Design review of an antibody Fv against a HipA N-terminal subdomain protein

An arginine at the very end of the target sequence marked this site, offering both a long charged side chain and a terminal backbone. The target was a HipA N-terminal subdomain 1 domain-containing protein from Kosmotogaceae. All structures and outcomes here were predicted by a model, not measured.

Target sequence: MRKAVLYYRAEPDRKIPIGFLVFDGKHYSFEYDETALKNSETSSLIDILPFSRQTVTYSNKLFPFFSRRLPDKKRRDYHTILDRFGIRNNAELELLFVNNGRLPTDNFEITEIR

Starting Fv, numbered sequentially along each chain: VH: DVQLQESGPSLVKPSQTLSLTCSVTGDLISNFPSSWIRKFPGNRLEYMGYVFGKKMIDYNPSLKSRISITRDTSKNQYYLDLNSVTTEDTATYYCANRNDGYWGQGTLVTVSA VL: DIVLTQSPATLSVTPGNSVSLSCRASQSIEFRVHWYQQKSHESPRLLIKYATILASGIPSRFRGRGRGTRFRLSINSVETEDFGMYFCQQSYSDPLTFGGGTKLEIK

Folding the sequences together gives this model.
């Protein structure tokens, strides 16, 4: 069972939990943090995210919101990237965690619960 | 800077409930997995469990029937309750931010008749 | 439960020399090992996460390596502030478990 927190960086030194990504070995699930749903600062952010506010969202594949943060599998150096980090299994999820899934275009980050 | 500080009794009698408080400054407990870890005599560490949000709770199976981790976000504190203690529960208890690796200084709890 | 075996139990070193601490897992944990330091009278602190990644604020003389069942923590040119206990911890499978520790002491 792999668990991670989706954070939003509201300030350079302040991040707010938004929800939880879980992988049970076969399926992914995402569910919002209840405090984030009620918090006025984060509630409008949640309106633009592709997950259900009221129920757990399930998928057989890593959700596009997360997978878009990963290096393209067709890159010439893709397997070199995996080898540098010692990744042999669950490549998408592990790549997501090594840089906290950050993109220069938004303030989201993903932190695994270790 | 994030700081965690354990507080509570240093002596508990067998069969009673061990209750500890973790007070946190520098961050909100709602922002991280709030955990408890204990160190037995002889330096053996045992992960006890964590709480994060209302639904993310996980306890070490060896303690599952006896342990409760709760929190009060208005006080920025979280709590350990360990029921039905024995002398084997004598240990130094640490609260910790599970993800960022910040631990409290620890508090020694002795279980003795 | 996954057992982590650390060796040696005690390691004596003269400051300025380099050392390597071992952690062996009872089964493959891939790269999901983390290292903590606990100095006398101080809180434990995270040194290395995911086998090789330095935690924030940790000096570059610390280096982690390994994958599968065998992991090492290296300290290049040990400083007097480095003496204390070192623990490995796995996050591959519940329950999370720790190694028995290695005491690094002055020779």
């Amino acid at each position: 069972m792999r668990k991670a927190v989706l954070y939003y960086r509201a300030e350079p030194d302040r991040k707010i939990p938004i929800g939880f990504l879980v992988f049970d070995g076969k399926h992914y699930s995402f569910e919002y943090d209840e405090t984030a749903l009620k918090n006025s600062e984060t509630s409008s952010l949640i309106d633009i995210l592709p997950f259900s506010r009221q129920t757990v969202t399930y998928s057989n594949k890593l959700f596009p919101f997360f997978s878009r943060r990963l290096p393209d599998k067709k890159r010439r150096d893709y397997h070199t990237i995996l080898d540098r980090f010692g990744i042999r299994n669950n490549a998408e999820l592990e790549l997501l965690f090594v840089n906290n899934g950050r993109l220069p275009t938004d303030n989201f980050e993903i932190t695994e619960i270790r | 800077d994030v700081q965690l500080q354990e507080s509570g009794p240093s002596l508990v009698k067998p069969s009673q409930t061990l209750s500890l408080t973790c007070s946190v400054t520098g961050d909100l407990i709602s922002n991280f997995p709030s955990s408890w870890i204990r160190k037995f005599p002889g330096n053996r560490l045992e992960y006890m469990g964590y709480v994060f949000g209302k639904k993310m709770i996980d306890y070490n199976p060896s303690l599952k029937s006896r342990i409760s981790i709760t929190r009060d976000t208005s006080k920025n504190q979280y709590y350990l309750d360990l029921n039905s203690v024995t002398t084997e529960d004598t240990a130094t208890y640490y609260c910790a931010n599970r993800n960022d690796g910040y631990w409290g200084q620890g508090t020694l709890v002795t279980v003795s008749a | 439960d996954i057992v982590l075996t650390q060796s040696p139990a005690t390691l004596s070193v003269t400051p300025g020399n380099s050392v390597s601490l071992s952690c062996r897992a009872s089964q493959s944990i891939e790269f999901r090992v983390h290292w903590y330091q606990q100095k006398s009278h101080e809180s434990p602190r995270l040194l290395i996460k995911y086998a090789t990644i330095l935690a924030s604020g940790i000096p570059s003389r610390f280096r982690g390596r390994g994958r599968g069942t065998r992991f090492r923590l290296s300290i290049n040119s040990v400083e007097t502030e480095d003496f204390g206990m070192y623990f490995c911890q796995q996050s591959y499978s519940d329950p999370l478990t720790f190694g028995g520790g290695t005491k690094l002491e002055i020779k």

Initially, both antibody chains met at that arginine, target Arg114, and the heavy chain covered neighboring Ile113. Each design was made from the parent, meaning the best design so far.

The first design changed heavy-chain asparagine 31 to leucine and methionine 56 to isoleucine, and light-chain arginine 32 to aspartate and lysine 49 to glutamine. Predicted affinity was far lower, and the Fv could not be placed reliably. Light-chain Arg32 had formed salt bridges with target Glu94 and Glu112, so an aspartate may have been repelled, though no mutation was isolated.

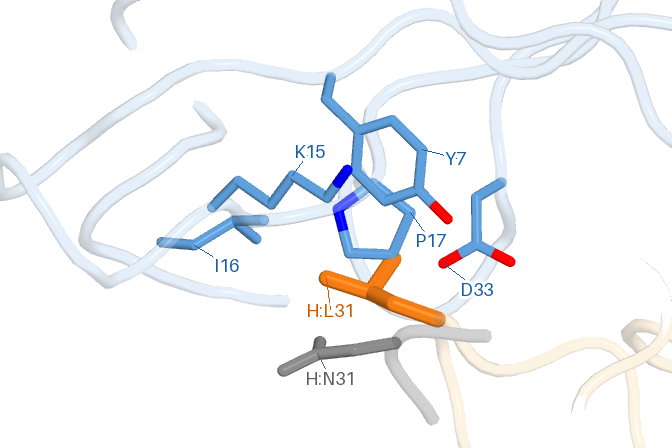
Heavy-chain asparagine 31 (gray) to leucine (orange), overlaid on the parent's pose near target Tyr7 and Pro17 (blue). Each close-up shows one of several predicted models, with close polar atoms joined by dashes; the text goes by what most predictions agree on, which may be fewer bonds.

Heavy-chain phenylalanine 32 to glycine with methionine 56 to glutamate was computed to be unfavorable. The glutamate still lay against target Lys3 and Phe20 and added a salt bridge to the lysine, but heavy-chain Pro33 lost its packing with target Ile113. The new charge pair apparently did not compensate.

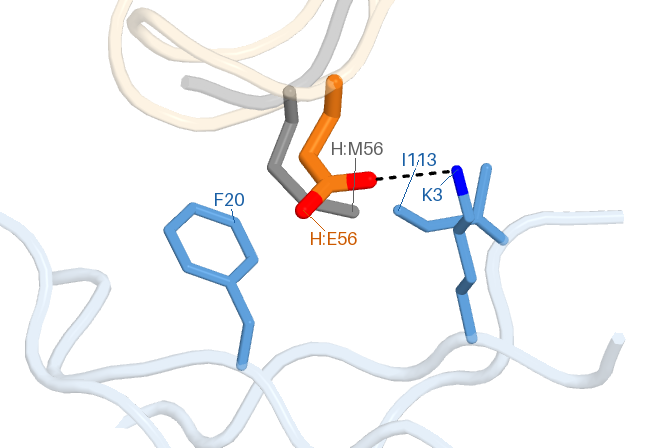
Heavy-chain methionine 56 to glutamate, with target Lys3, Phe20 and Ile113.

Heavy-chain tyrosine 50 to phenylalanine and arginine 98 to leucine came with light-chain tyrosine 92 to glycine. Predicted affinity was higher, and this became the parent. Heavy-chain Phe50 still covered target Ile113, while heavy-chain Leu98 kept only a backbone hydrogen bond to target Arg114. Light-chain position 92 made no lasting contact either way. Removing a positive charge beside the target arginine may have helped, as may dropping a hydroxyl beside the isoleucine.

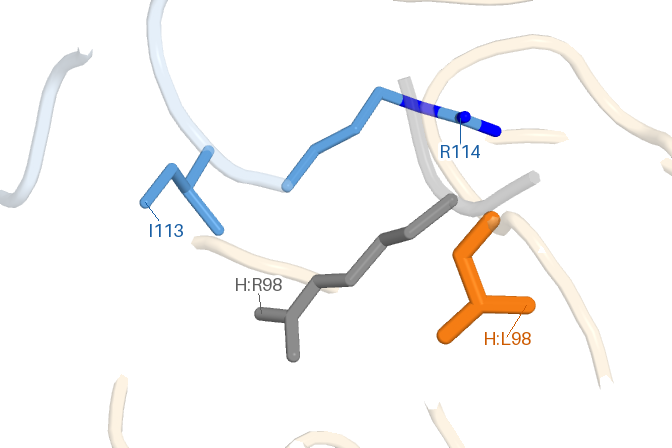
Heavy-chain arginine 98 to leucine, with target Ile113 and Arg114.

The next design combined heavy-chain asparagine 99 to glutamine and aspartate 100 to methionine with light-chain serine 91 to methionine and leucine 96 to tryptophan. It was computed to be strongly unfavorable. Heavy-chain Gln99 reached target Tyr7 and Thr111 but gave up the asparagine's hydrogen bonds to the backbone of Glu112 and Arg114. Both light-chain mutations added bulk against that arginine and may have crowded it.

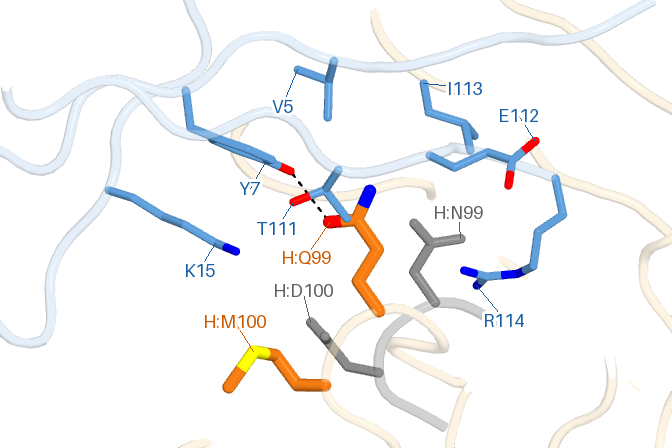
Heavy-chain asparagine 99 to glutamine and aspartate 100 to methionine, with target Tyr7, Lys15, Thr111 and Arg114.

With heavy-chain phenylalanine 50 to isoleucine and glycine 53 to asparagine, plus light-chain aspartate 94 to isoleucine, predicted affinity was much lower. No dependable binding geometry emerged, leaving no new contacts to explain the result. Of the replaced residues, only the phenylalanine had made substantial contact, with target Ile113.

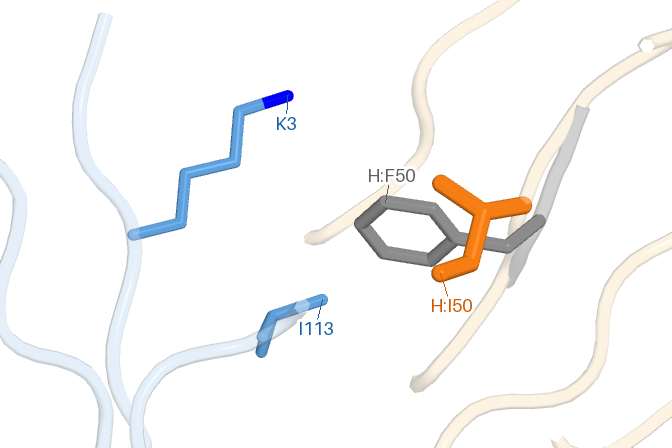
Heavy-chain phenylalanine 50 to isoleucine, overlaid on the parent's pose near target Lys3 and Ile113.

Pairing heavy-chain phenylalanine 32 to leucine with light-chain glutamate 30 to alanine lowered predicted affinity. The alanine removed a negative charge near target Glu94, and the leucine made no stable contact. Hydrogen bonds from light-chain Tyr50 to target Glu112 and from light-chain Arg67 to the backbone of target Gly86 disappeared, perhaps outweighing the electrostatic relief and some new packing nearby.

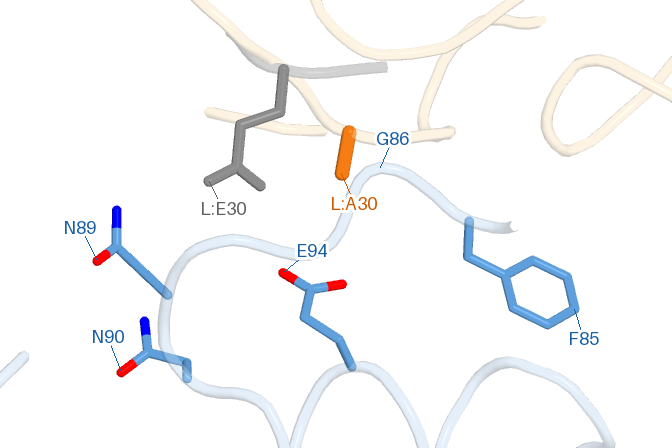
Light-chain glutamate 30 to alanine, with target Phe85, Gly86 and Glu94.

Heavy-chain serine 30 to threonine with light-chain phenylalanine 31 to leucine was computed to be favorable, and both were carried forward. The phenylalanine had only grazed target Glu94, whereas the leucine settled against Gly86, suggesting a better fit to that target loop. The threonine stayed at the fringe, near target Pro17 and Thr35, but may also have contributed.

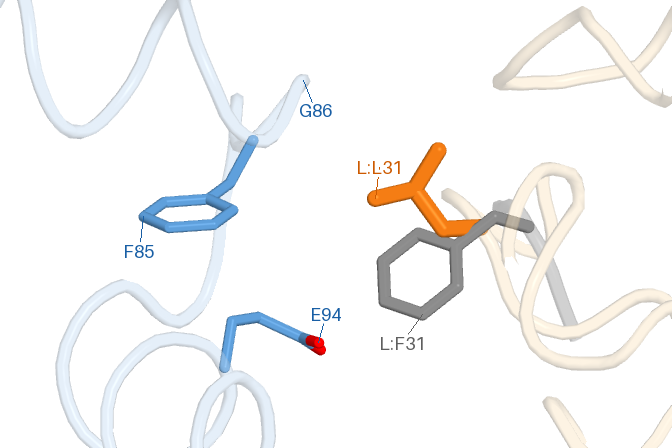
Light-chain phenylalanine 31 to leucine, with target Phe85, Gly86 and Glu94.

Heavy-chain proline 33 to isoleucine and light-chain serine 91 to glutamine together gave far lower predicted affinity. The isoleucine kept contact with target Ile113, and the glutamine hydrogen-bonded to that residue's backbone. However, heavy-chain Leu98 lost its backbone bond to target Arg114, and salt bridges to target Lys3 and Glu112 broke. Larger side chains may have displaced the target's tail.

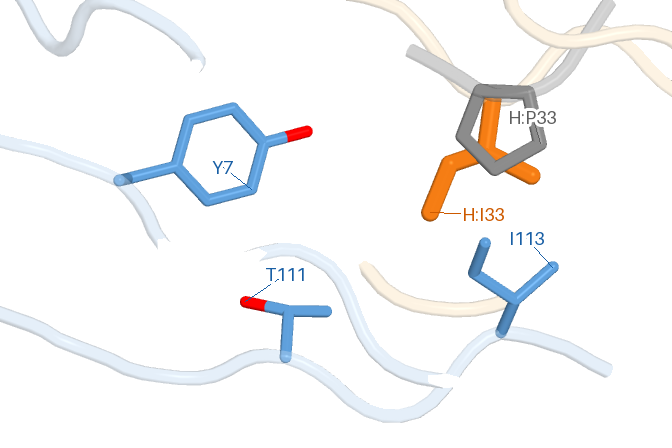
Heavy-chain proline 33 to isoleucine, with target Tyr7, Thr111 and Ile113.

Light-chain leucine 31 to isoleucine, threonine 52 to serine and aspartate 94 to tyrosine left predicted affinity essentially unchanged, so the parent stayed. The isoleucine extended its packing from target Gly86 to Ile87 and Glu94, and the tyrosine reached target Met1, Lys3 and the Ile113 backbone. Losing a salt bridge to target Glu112 and a hydrogen bond to Arg114 may have offset these gains.

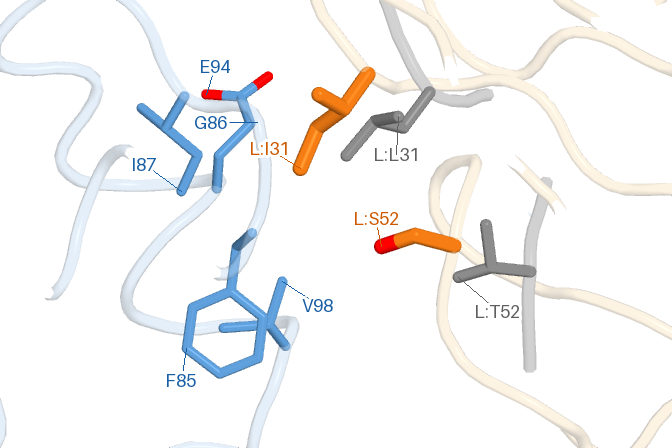
Light-chain leucine 31 to isoleucine and threonine 52 to serine, with target Phe85, Gly86, Ile87 and Glu94.

Another design joined heavy-chain proline 33 to serine and phenylalanine 50 to valine with light-chain leucine 96 to asparagine. It was computed to be unfavorable. The valine still met target Ile113, but the serine hardly did. Thinner nonpolar cover there plausibly cost more than was gained from new hydrogen bonds to the backbone of target Arg114.

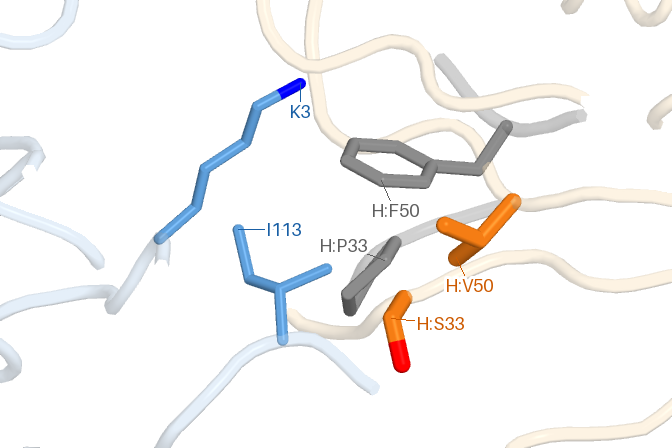
Heavy-chain phenylalanine 50 to valine and proline 33 to serine, with target Lys3 and Ile113.

After heavy-chain phenylalanine 50 to leucine and light-chain tyrosine 50 to phenylalanine, predicted affinity was lower. The leucine scarcely reached target Ile113. The light-chain ring remained against target Arg114 but, lacking its hydroxyl, could not hydrogen-bond to target Glu112. Either loss could have been responsible.

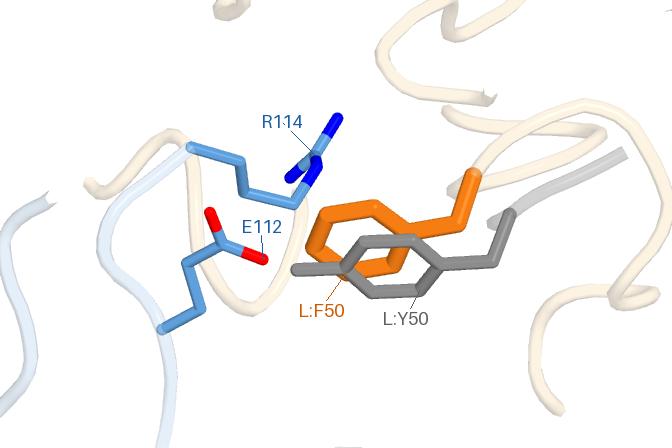
Light-chain tyrosine 50 to phenylalanine, with target Glu112 and Arg114.

Heavy-chain proline 33 to glycine, aspartate 58 to threonine and leucine 98 to asparagine were computed to be unfavorable together. The glycine lost contact with target Ile113, the threonine reduced a salt bridge with target Lys3 to a hydrogen bond, and the asparagine lost the backbone bond to target Arg114. Each mutation gave something up, so none could be singled out.

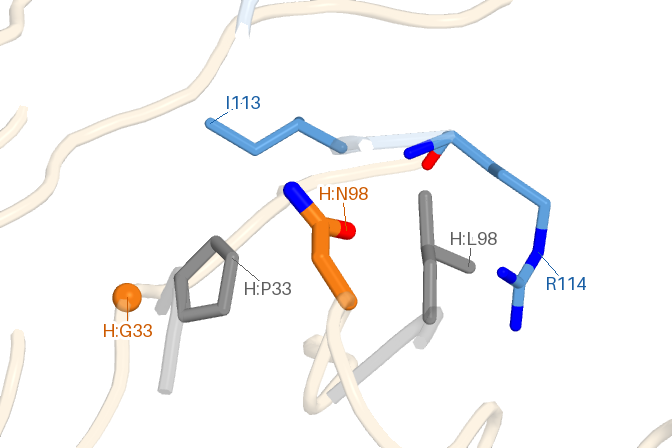
Heavy-chain leucine 98 to asparagine and proline 33 to glycine, with target Ile113 and Arg114.

Heavy-chain methionine 56 to valine and leucine 98 to tyrosine came with light-chain arginine 32 to glutamine and histidine 34 to aspartate. Predicted affinity was lower. The aspartate formed a salt bridge with target Arg114, but heavy-chain position 98 and light-chain Tyr36 lost their hydrogen bonds to it. The glutamine exchanged salt bridges with target Glu94 and Glu112 for a hydrogen bond to Arg2. Pairing the terminal arginine's charge was apparently not enough.

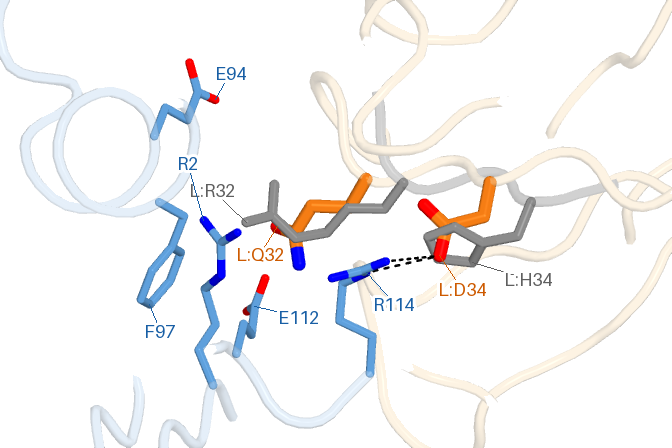
Light-chain arginine 32 to glutamine and histidine 34 to aspartate, with target Arg2, Glu94, Glu112 and Arg114.

Heavy-chain asparagine 99 to aspartate, with light-chain arginine 32 to glutamine and leucine 96 to tryptophan, was computed to be about neutral and was not kept. The aspartate bonded to target Arg114 through its backbone, and the tryptophan lay against target Ile113 and Arg114. The glutamine again hydrogen-bonded to target Arg2 where a like charge had been, suggesting that the old salt bridges were replaceable.

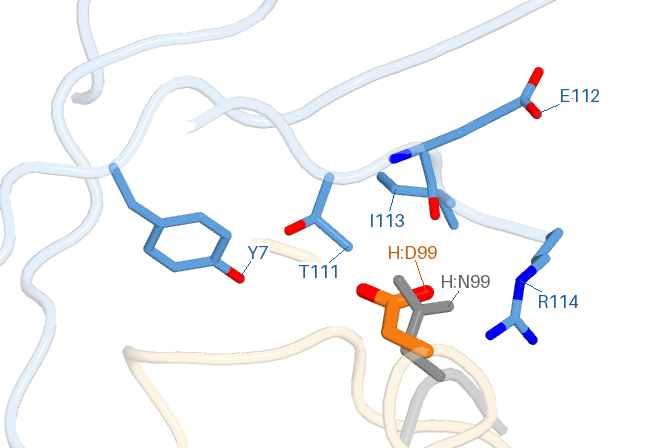
Heavy-chain asparagine 99 to aspartate, with target Thr111, Glu112 and Arg114.

Heavy-chain phenylalanine 32 to glycine accompanied light-chain leucine 31 to isoleucine, arginine 32 to serine and threonine 52 to serine. Predicted affinity was higher, and all four were kept. Light-chain Ser32 hydrogen-bonded to target Arg2, light-chain Ile31 spanned target Gly86, Ile87 and Glu94, and heavy-chain Leu98 paired backbone to backbone with target Arg114. The other three mutations had appeared in designs that did not improve, which pointed to light-chain Ser32 and relief of repulsion without isolating either.

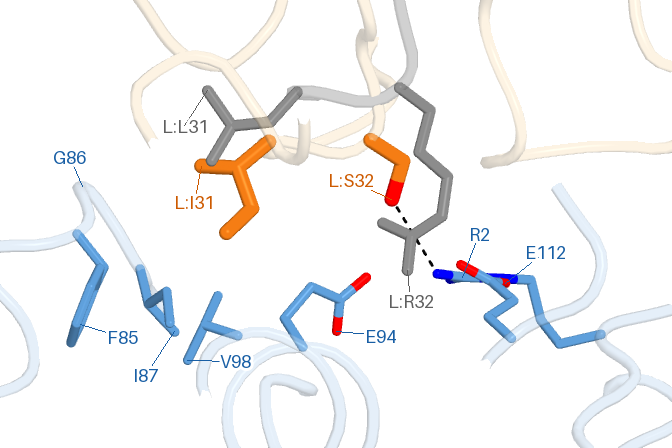
Light-chain arginine 32 to serine and leucine 31 to isoleucine, with target Arg2, Gly86, Ile87 and Glu94.

This last design was the best overall, with a confidently modelled interface and far higher predicted affinity than the start. It carried heavy-chain Thr30, Gly32, Phe50 and Leu98, and light-chain Ile31, Ser32, Ser52 and Gly92.

Final sequence: VH: DVQLQESGPSLVKPSQTLSLTCSVTGDLITNGPSSWIRKFPGNRLEYMGFVFGKKMIDYNPSLKSRISITRDTSKNQYYLDLNSVTTEDTATYYCANLNDGYWGQGTLVTVSA VL: DIVLTQSPATLSVTPGNSVSLSCRASQSIEISVHWYQQKSHESPRLLIKYASILASGIPSRFRGRGRGTRFRLSINSVETEDFGMYFCQQSGSDPLTFGGGTKLEIK

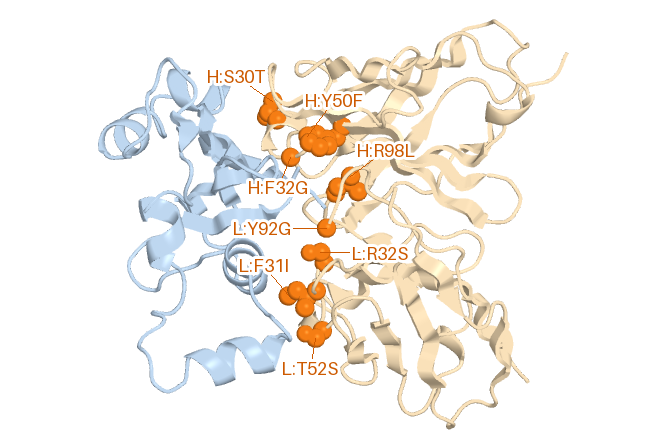
The final complex, with the target pale blue, the binder pale orange and side chains that differ from the start as orange spheres.

Although mutations always came in groups, the predictions broadly favored a close fit around the target's tail. Target Ile113 was best served by heavy-chain Pro33 and an aromatic ring at heavy-chain position 50. Target Arg114 suited backbone hydrogen bonds from heavy-chain Leu98 and Asn99, with small light-chain Ser91 alongside, and target Glu112 suited the hydroxyl of light-chain Tyr50. Farther out, the favored design had a small neutral polar residue at light-chain position 32 facing target Arg2, and a branched aliphatic one at light-chain position 31 against target Gly86. It retained nonpolar heavy-chain Phe52 and Met56 over target Phe20, and acidic heavy-chain Asp58 beside target Lys3.

The predictions disfavored designs that replaced heavy-chain Pro33, made heavy-chain position 50 aliphatic, enlarged light-chain Ser91 or put an acid at light-chain position 32. They also favored preserving the packing and backbone bonds at the tail over gaining a salt bridge at their expense.